The target is spermidine synthase from Betaproteobacteria: MKAAPAPSSAPLPEVNFSDQGDVRSLHLGTIWIQGSMRLSAPFDIELEYVQRMMAWLLFVDPASVAKRHAMQLGLGAAALTKFCHRKLRMAKVTAIELNPQVVAACRLWFKLPADDARLSVVLGDAAEVAAHAHWRGQVDALQVDLYDHEAAAPVLDSEPFYRDCRSLLTEDGCMTVNLFGRSSSYERSLRHIQGAFGIEAVWAFRPTREGNIIVLALRTPAHPERAALVARAEAVEARWGLPARKWLRVFKPA

The starting design is a 65-residue minibinder: SKQKLLLRGFDATYRIEKVKDPSGNKYKVLIITARLKKDPKNVERHMFMYDADEPVGDPEALIKR

Predicted structure:
Amino acid sequence: MKAAPAPSSAPLPEVNFSDQGDVRSLHLGTIWIQGSMRLSAPFDIELEYVQRMMAWLLFVDPASVAKRHAMQLGLGAAALTKFCHRKLRMAKVTAIELNPQVVAACRLWFKLPADDARLSVVLGDAAEVAAHAHWRGQVDALQVDLYDHEAAAPVLDSEPFYRDCRSLLTEDGCMTVNLFGRSSSYERSLRHIQGAFGIEAVWAFRPTREGNIIVLALRTPAHPERAALVARAEAVEARWGLPARKWLRVFKPA
Amino acid sequence: SKQKLLLRGFDATYRIEKVKDPSGNKYKVLIITARLKKDPKNVERHMFMYDADEPVGDPEALIKR
Repeated sequence: MKAAPAPSSAPLPEVNFSDQGDVRSLHLGTIWIQGSMRLSAPFDIELEYVQRMMAWLLFVDPASVAKRHAMQLGLGAAALTKFCHRKLRMAKVTAIELNPQVVAACRLWFKLPADDARLSVVLGDAAEVAAHAHWRGQVDALQVDLYDHEAAAPVLDSEPFYRDCRSLLTEDGCMTVNLFGRSSSYERSLRHIQGAFGIEAVWAFRPTREGNIIVLALRTPAHPERAALVARAEAVEARWGLPARKWLRVFKPA
Repeated sequence: SKQKLLLRGFDATYRIEKVKDPSGNKYKVLIITARLKKDPKNVERHMFMYDADEPVGDPEALIKR
């Protein structure tokens, strides 16, 4: 873990947010939404692609979820962090965010709880944390959502980054990554993930209407039978209200 | 206190609030509220966050982006 923020080679984007109706949205200097929260239900996940970042739940026993560690690379509007902490009640939730103003905005306006025995929000660079030996083998669910509204973040086009991410995972852990299908870099990122994890370890969703493609990569490849996936999806819906049965129509080995 | 902004089709105001996060860090927030004249239930808020010692941006320039 880094003791102080590393210098950035690029200026951090402006943090702003907007309300319209029951939805508050985070922006990083553009009109593009980087995350959202439903004001009437702030601990539910509003955005479909963010819900899909929970697909790792299909690969674990639901009873084991509370004993596991989730790490987010990129905080966004804290939807995954809050869900893992408050809805899943996970034993450890670690969020890595480079921009201190994003952390402050999440605490003040997006209902992110204060750190406690189970929650740590850490200022740091995602690539540096992924490479750091301290975190090796500690993460059951690694969730990567790194902002770049006009192009993929440079690390998302880097196979060494995905090898580092794989090194963080426990034996039955997995990574989920938010990618953009409208970006020319999606296919390169997918190939890098496959190179780092092996083709047999990689699953992908079809794009959302907004163009987000969530890719899941397992430390240990798994291809459960359809009936087992259906039963797991039903349990996920019953326990946590996520639309996991709908995922099965659009979520396949890549 | 609220100040009026000229924005075509909207009744718009802005204000600046001082806030403190749970760690005690201080910020300023520029809050722009815009209510659509044709449908007053349609309210948008736009909030711009600044460090306590940072100059607040021009509300007219920010809303036009």

The site combines an exposed target strand, Val15 to Gln20, with a helical surface bearing Gln101, Ala104, Ala105, Arg107, Leu108 and Trp109. The binder's third strand pairs with the target strand through backbone hydrogen bonds, from binder Arg45, Met47 and Met49 to target Asp19, Phe17 and Val15, respectively. Binder Asp21, Pro22, Tyr27 and Val29 rest against the helical surface.

All structures and outcomes here come from computation, and none from measurement. Each design substitutes binder residues in the reference, meaning the best design so far, and is compared with it.

H46P/D51E is predicted to make binding much weaker. In the reference, His46 lies against target Ser18 and Asp51 hydrogen-bonds to target Gln101, but the variant cannot be placed reliably. Proline lacks an amide hydrogen and fits strands poorly, so it may disrupt the pairing, although Glu51 could contribute. We keep the starting design.

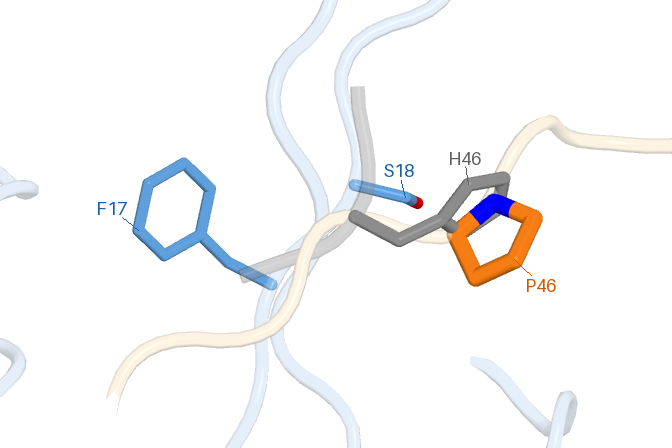
H46P near target Phe17 and Ser18, with the old side chain in gray, the new one in orange and target residues in blue. Throughout, dashed lines are the polar contacts of just the one model drawn; the text follows the consensus of the predictions, so the two can differ.

From the model, it would seem that V19A/F48V/Y50H leaves affinity for the target lower. Val48 keeps the contact Phe48 had with target Asn16 and adds Glu14. His50 grazes Glu14 as well as Gln101, while Ala19 loses a faint contact with Trp109. These small shifts do not clearly explain the loss.

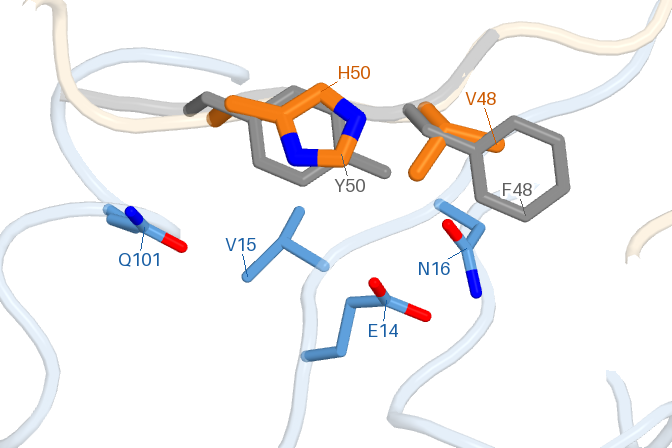
F48V/Y50H with target Glu14, Val15, Asn16 and Gln101.

In silico, E44R/Y50M should lower affinity for the target sharply. Glu44 sits against target Gln20 and Tyr50 only brushes Gln101 in the reference, and the variant has no dependable binding mode. Either the charge reversal or the loss of an aromatic ring that may support the binder's fold could be responsible.

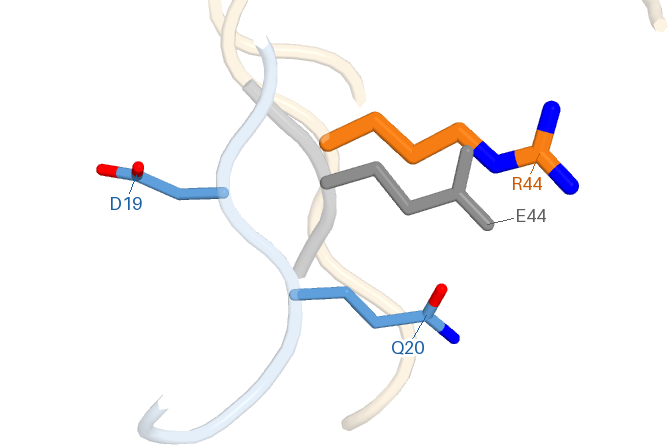
E44R laid onto the reference pose, near target Asp19 and Gln20.

The modelled interaction between the target and the V19F/H46F variant suffers. Phe19 makes fuller contact with target Trp109 than valine does, and Phe46 still meets Ser18, but binder Asp21 comes away from Leu108. A large ring at position 19 may push the neighbouring part of the binder off the helix.

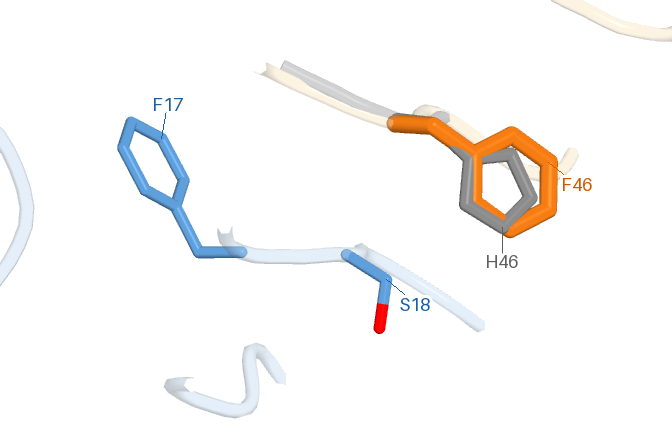
H46F beside target Phe17 and Ser18.

In terms of predicted binding, Y27R/N42S/R65M makes the binder far inferior to the reference. It replaces the ring resting on target Ala104 with a charged chain, removes the salt bridge from Arg65 to target Glu14, and shortens a residue that just reaches Gln20. The variant's position is uncertain, so we cannot apportion the loss.

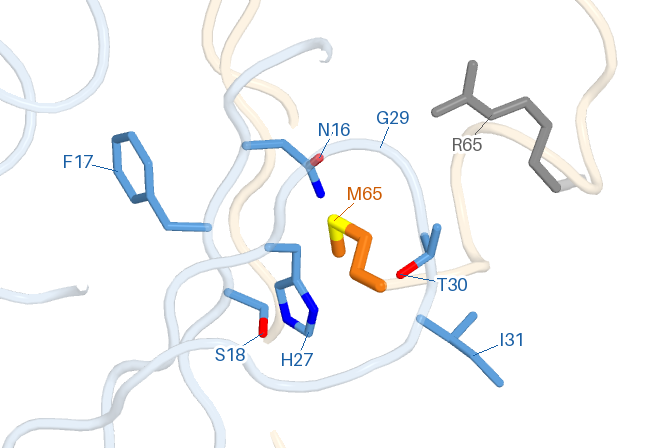
R65M laid onto the reference pose, with target Asn16, Phe17, His27 and Thr30 among the residues drawn.

E44K/R45S/D51A makes predicted binding essentially no different. Lys44 takes over the contact with target Gln20, and Ser45 keeps the hydrogen bond to Asp19, which needs only the backbone. Ala51 gives up the hydrogen bond to Gln101, suggesting that this bond is dispensable. A positive charge at position 44 also appears tolerable. With no gain, the reference stays.

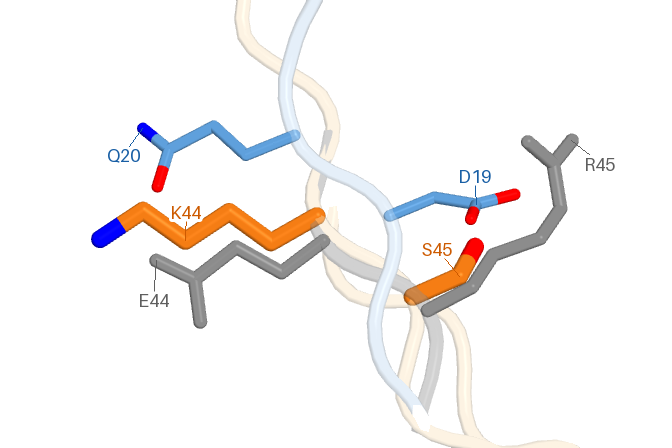
E44K/R45S opposite target Asp19 and Gln20.

It would seem that D21Y/E44S leaves computed affinity lower. Asp21 contacts target Leu108 and Glu44 contacts Gln20 in the reference, whereas the variant finds no convincing placement. Tyrosine may be too bulky against the helix, or serine too short to reach Gln20.

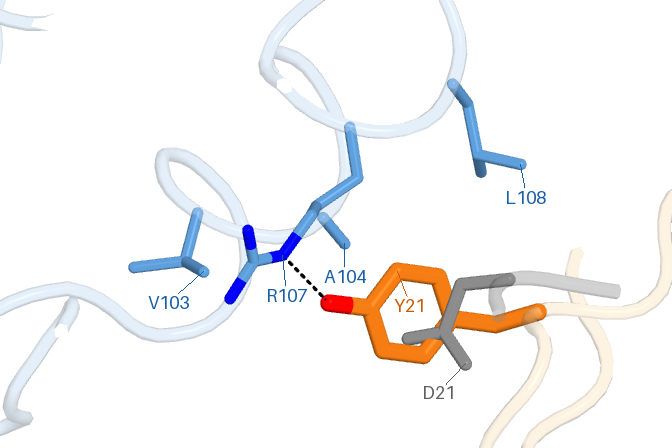
D21Y near target Val103, Ala104, Arg107 and Leu108.

In silico, D21K/P22Q/N42T should greatly lower affinity. The contacts at stake are Asp21 with target Leu108, Pro22 with Arg107, and the marginal one from Asn42 to Gln20. No reliable complex emerges. Plausibly, lysine is unwelcome near the positive Arg107, and removing proline loosens the loop.

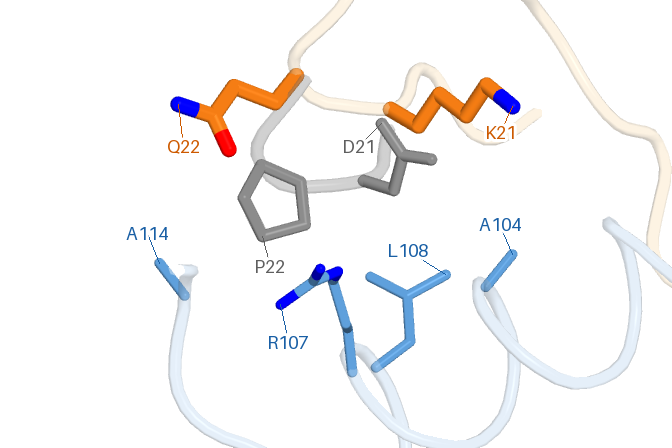
D21K/P22Q with target Ala104, Arg107, Leu108 and Ala114.

The predicted interaction between the target and the V19A/M47F variant benefits. Phe47 retains the backbone hydrogen bond and packing that methionine has with target Phe17, and trades Ser18 for Asp19. Ala19, though smaller than valine, now settles against Trp109. A ring on Phe17 and a small residue by Trp109 may let the surfaces fit more closely, but their contributions are not separated. This design becomes the reference.

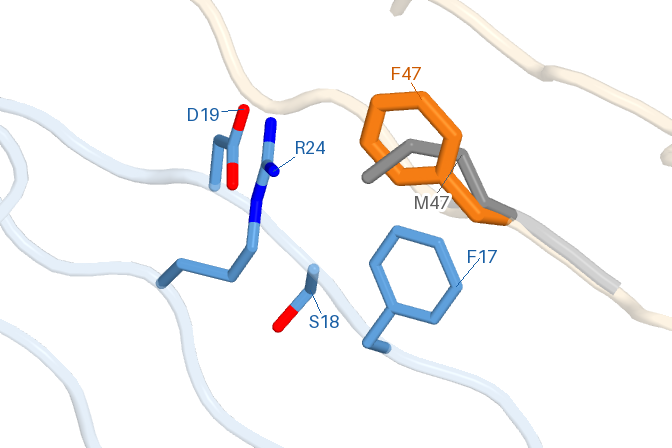
M47F with target Phe17, Ser18, Asp19 and Arg24.

For binding the target, Y27I/F47Q is predicted to make the binder much inferior to the reference. Both rings are lost, Tyr27 from target Ala104 and Phe47 from Phe17 and Asp19, and the model cannot dock the variant with confidence. Polar glutamine is probably a poor partner for Phe17.

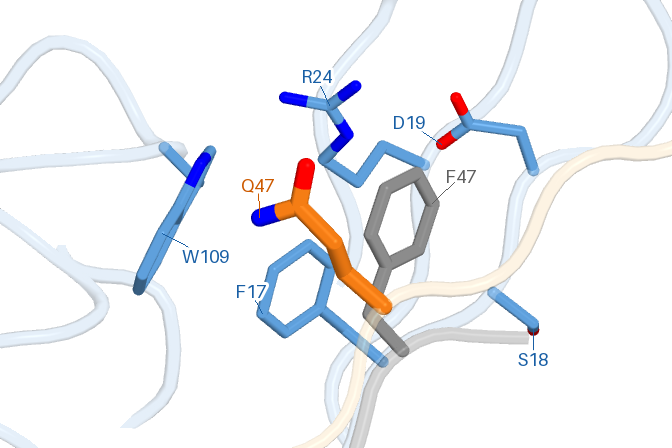
F47Q laid onto the reference pose, near target Phe17, Asp19, Arg24 and Trp109.

F47L makes computed binding much weaker. Leucine keeps both the backbone bond and the contact with target Phe17, but touches Trp109 in place of Asp19. Meanwhile binder Glu44 leaves Gln20 and Met49 leaves Trp109. This single substitution suggests that hydrophobicity is not enough: branched leucine seems to fit where flat phenylalanine does only by disturbing its neighbours.

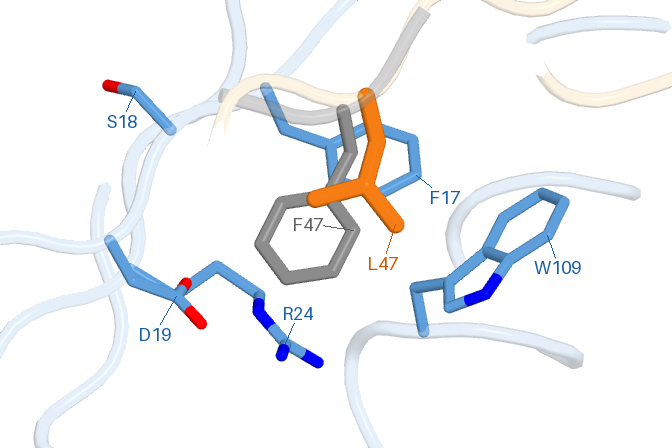
F47L with target Phe17, Asp19, Arg24 and Trp109.

In the prediction, P22F/F47M would seem to leave affinity lower. Phe22 adds target Ala114 to the contact with Arg107, and binder Tyr27 gains Leu108, while Met47 returns from Asp19 to Ser18. The extra contacts do not compensate. This fits a preference for phenylalanine at 47, though losing the proline may also cost something.

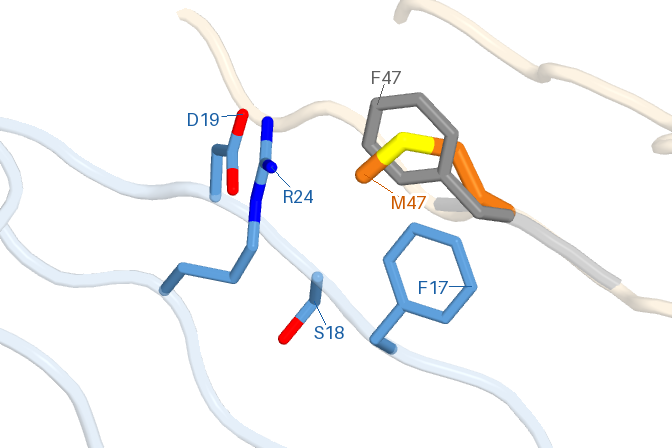
F47M with target Phe17, Ser18, Asp19 and Arg24.

In silico, Q3Y/R15T/V29L should not appreciably alter affinity. Positions 3 and 15 make no lasting target contact before or after. Leu29 reaches target Phe17 in addition to Trp109, and binder Tyr27 picks up Leu108. There appears to be room for a larger aliphatic residue at 29, but the reference is unchanged.

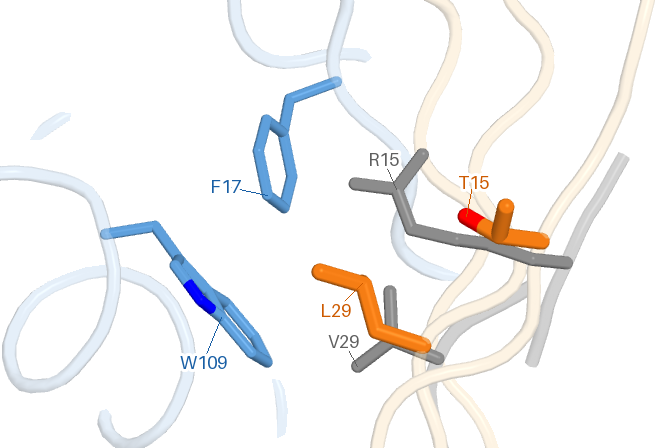
R15T/V29L with target Phe17 and Trp109.

The computed interaction between the target and the Q3Y/L36N/D51L variant benefits. Unlike glutamine, Tyr3 lies against target Asn16 and the loop residues Gly29, Thr30 and Ile31. Position 36 stays out of the interface, and Leu51 loses the hydrogen bond to Gln101. The surface covered by the ring is a likely source of the gain. However, Tyr3 makes no such contacts in the previous design, so the accompanying substitutions may help position it. We carry all three forward.

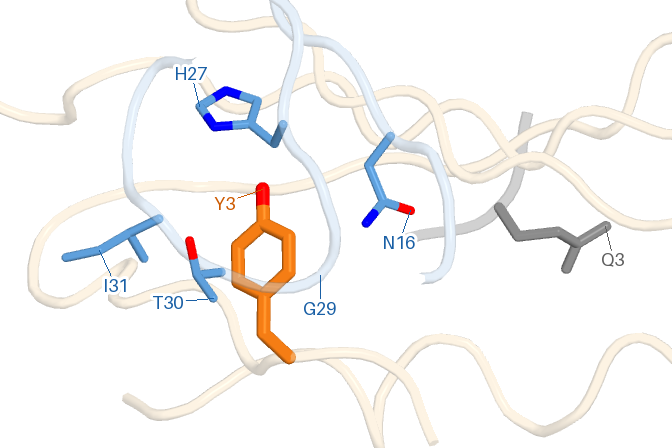
Q3Y, with the old binder laid onto the new pose, beside target Asn16, His27, Gly29, Thr30 and Ile31.

In terms of predicted binding, K2R makes the binder superior to the reference. Lys2 already lies against target Glu14 and forms a salt bridge with it. Arginine preserves both contacts and adds a hydrogen bond to Asn16, which also gains a bond to the backbone of binder Met49. The broad guanidinium group, with its several donors, probably suits two polar partners better than a single amine does. This is the new reference.

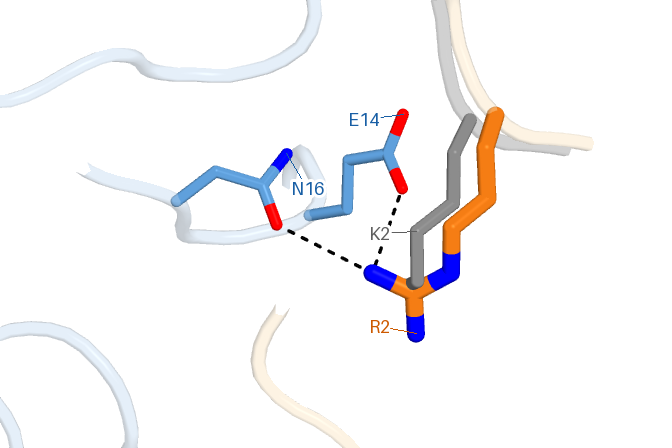
K2R with target Glu14 and Asn16.

A19M/E44F is expected to make binding much weaker. Met19 reaches target Leu108 as well as Trp109, and Phe44 still touches Gln20, but the interface rearranges. Target Asn16 exchanges its hydrogen bonds with binder Arg2 and Met49 for bonds with Tyr3 and His46. His46 also meets Phe17, and Met49 leaves Trp109. As with Phe19, added bulk may shift the binder, although Phe44 could share the responsibility.

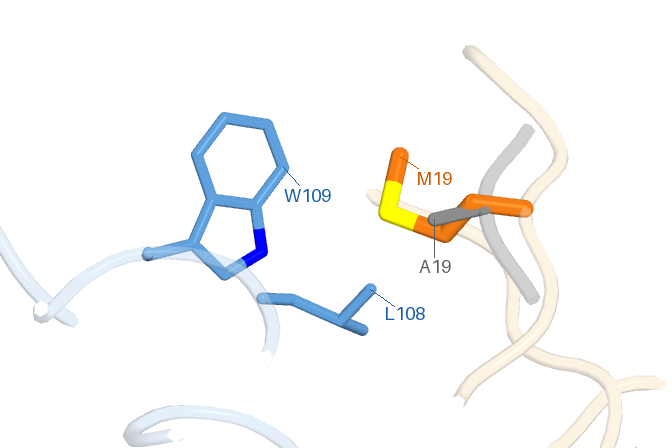
A19M beside target Leu108 and Trp109.

It would seem that R2K/D21Q/F47P leaves predicted affinity far lower. The variant has no trustworthy placement. It undoes the arginine that bonds to target Asn16 and lengthens Asp21, which rests on Ala104 and Leu108. Proline at 47 is the strongest suspect, since it removes the ring from Phe17 and cannot donate a backbone hydrogen bond.

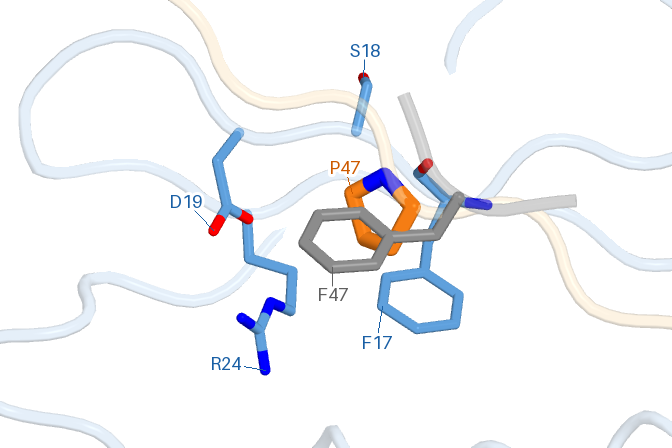
F47P laid onto the reference pose, near target Phe17, Ser18, Asp19 and Arg24.

In silico, P22D should leave affinity about the same. Aspartate only skims target Arg107, where proline packs, and forms no salt bridge despite the opposite charges. Binder Asp21 loses Ala104 and Leu108, while Met49 regains its backbone bond to Val15. These changes may offset each other, and we retain Pro22.

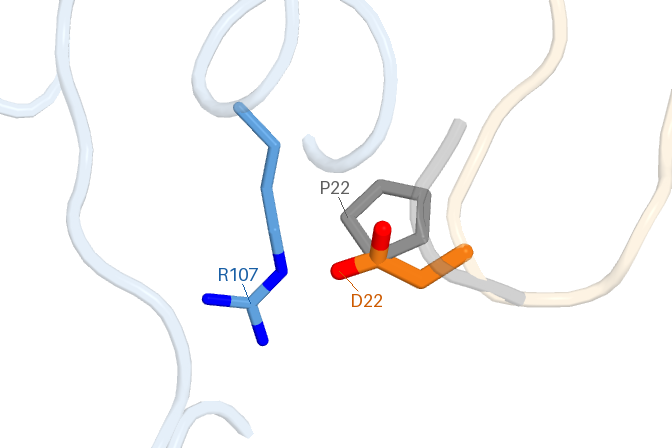
P22D beside target Arg107.

The best design carries K2R/Q3Y/V19A/L36N/M47F/D51L. It has a confidently modelled interface and is predicted to bind far better than the start: SRYKLLLRGFDATYRIEKAKDPSGNKYKVLIITARNKKDPKNVERHFFMYLADEPVGDPEALIKR

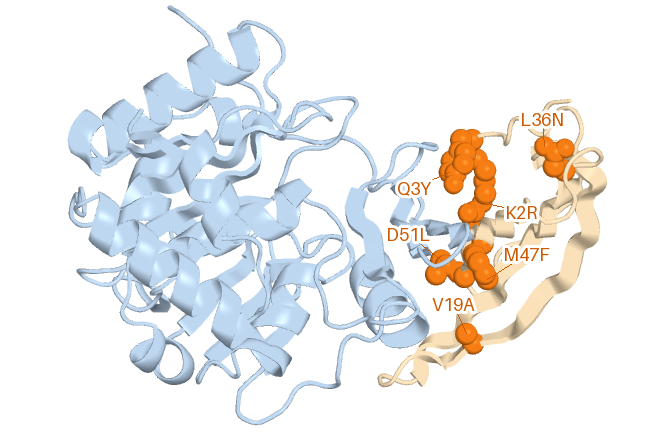
The whole final complex, with the target in pale blue, the binder in pale orange and side chains that differ from the start as orange spheres.

For this target, the predictions favor a binder strand whose backbone at 45, 47 and 49 bonds to the target's exposed strand. Position 47 does best with phenylalanine against target Phe17. At the amino terminus, they favor arginine at 2 to link Glu14 and Asn16 and, less certainly, tyrosine at 3 to cover Asn16, His27 and the Gly29 to Ile31 loop.

Facing the helical surface, the favored binder has a small residue at 19 and valine or leucine at 29 against target Trp109, with Asp21 and Tyr27 on Ala104 and Leu108. Positions 44, 45 and 51 accept some variation, and 22 tolerates aspartate. The predictions argue against leucine at 47 and proline in the pairing strand. They also discourage bulk at 19 and replacing Asp21 or Tyr27, though of all these warnings only the one about leucine rests on a single substitution.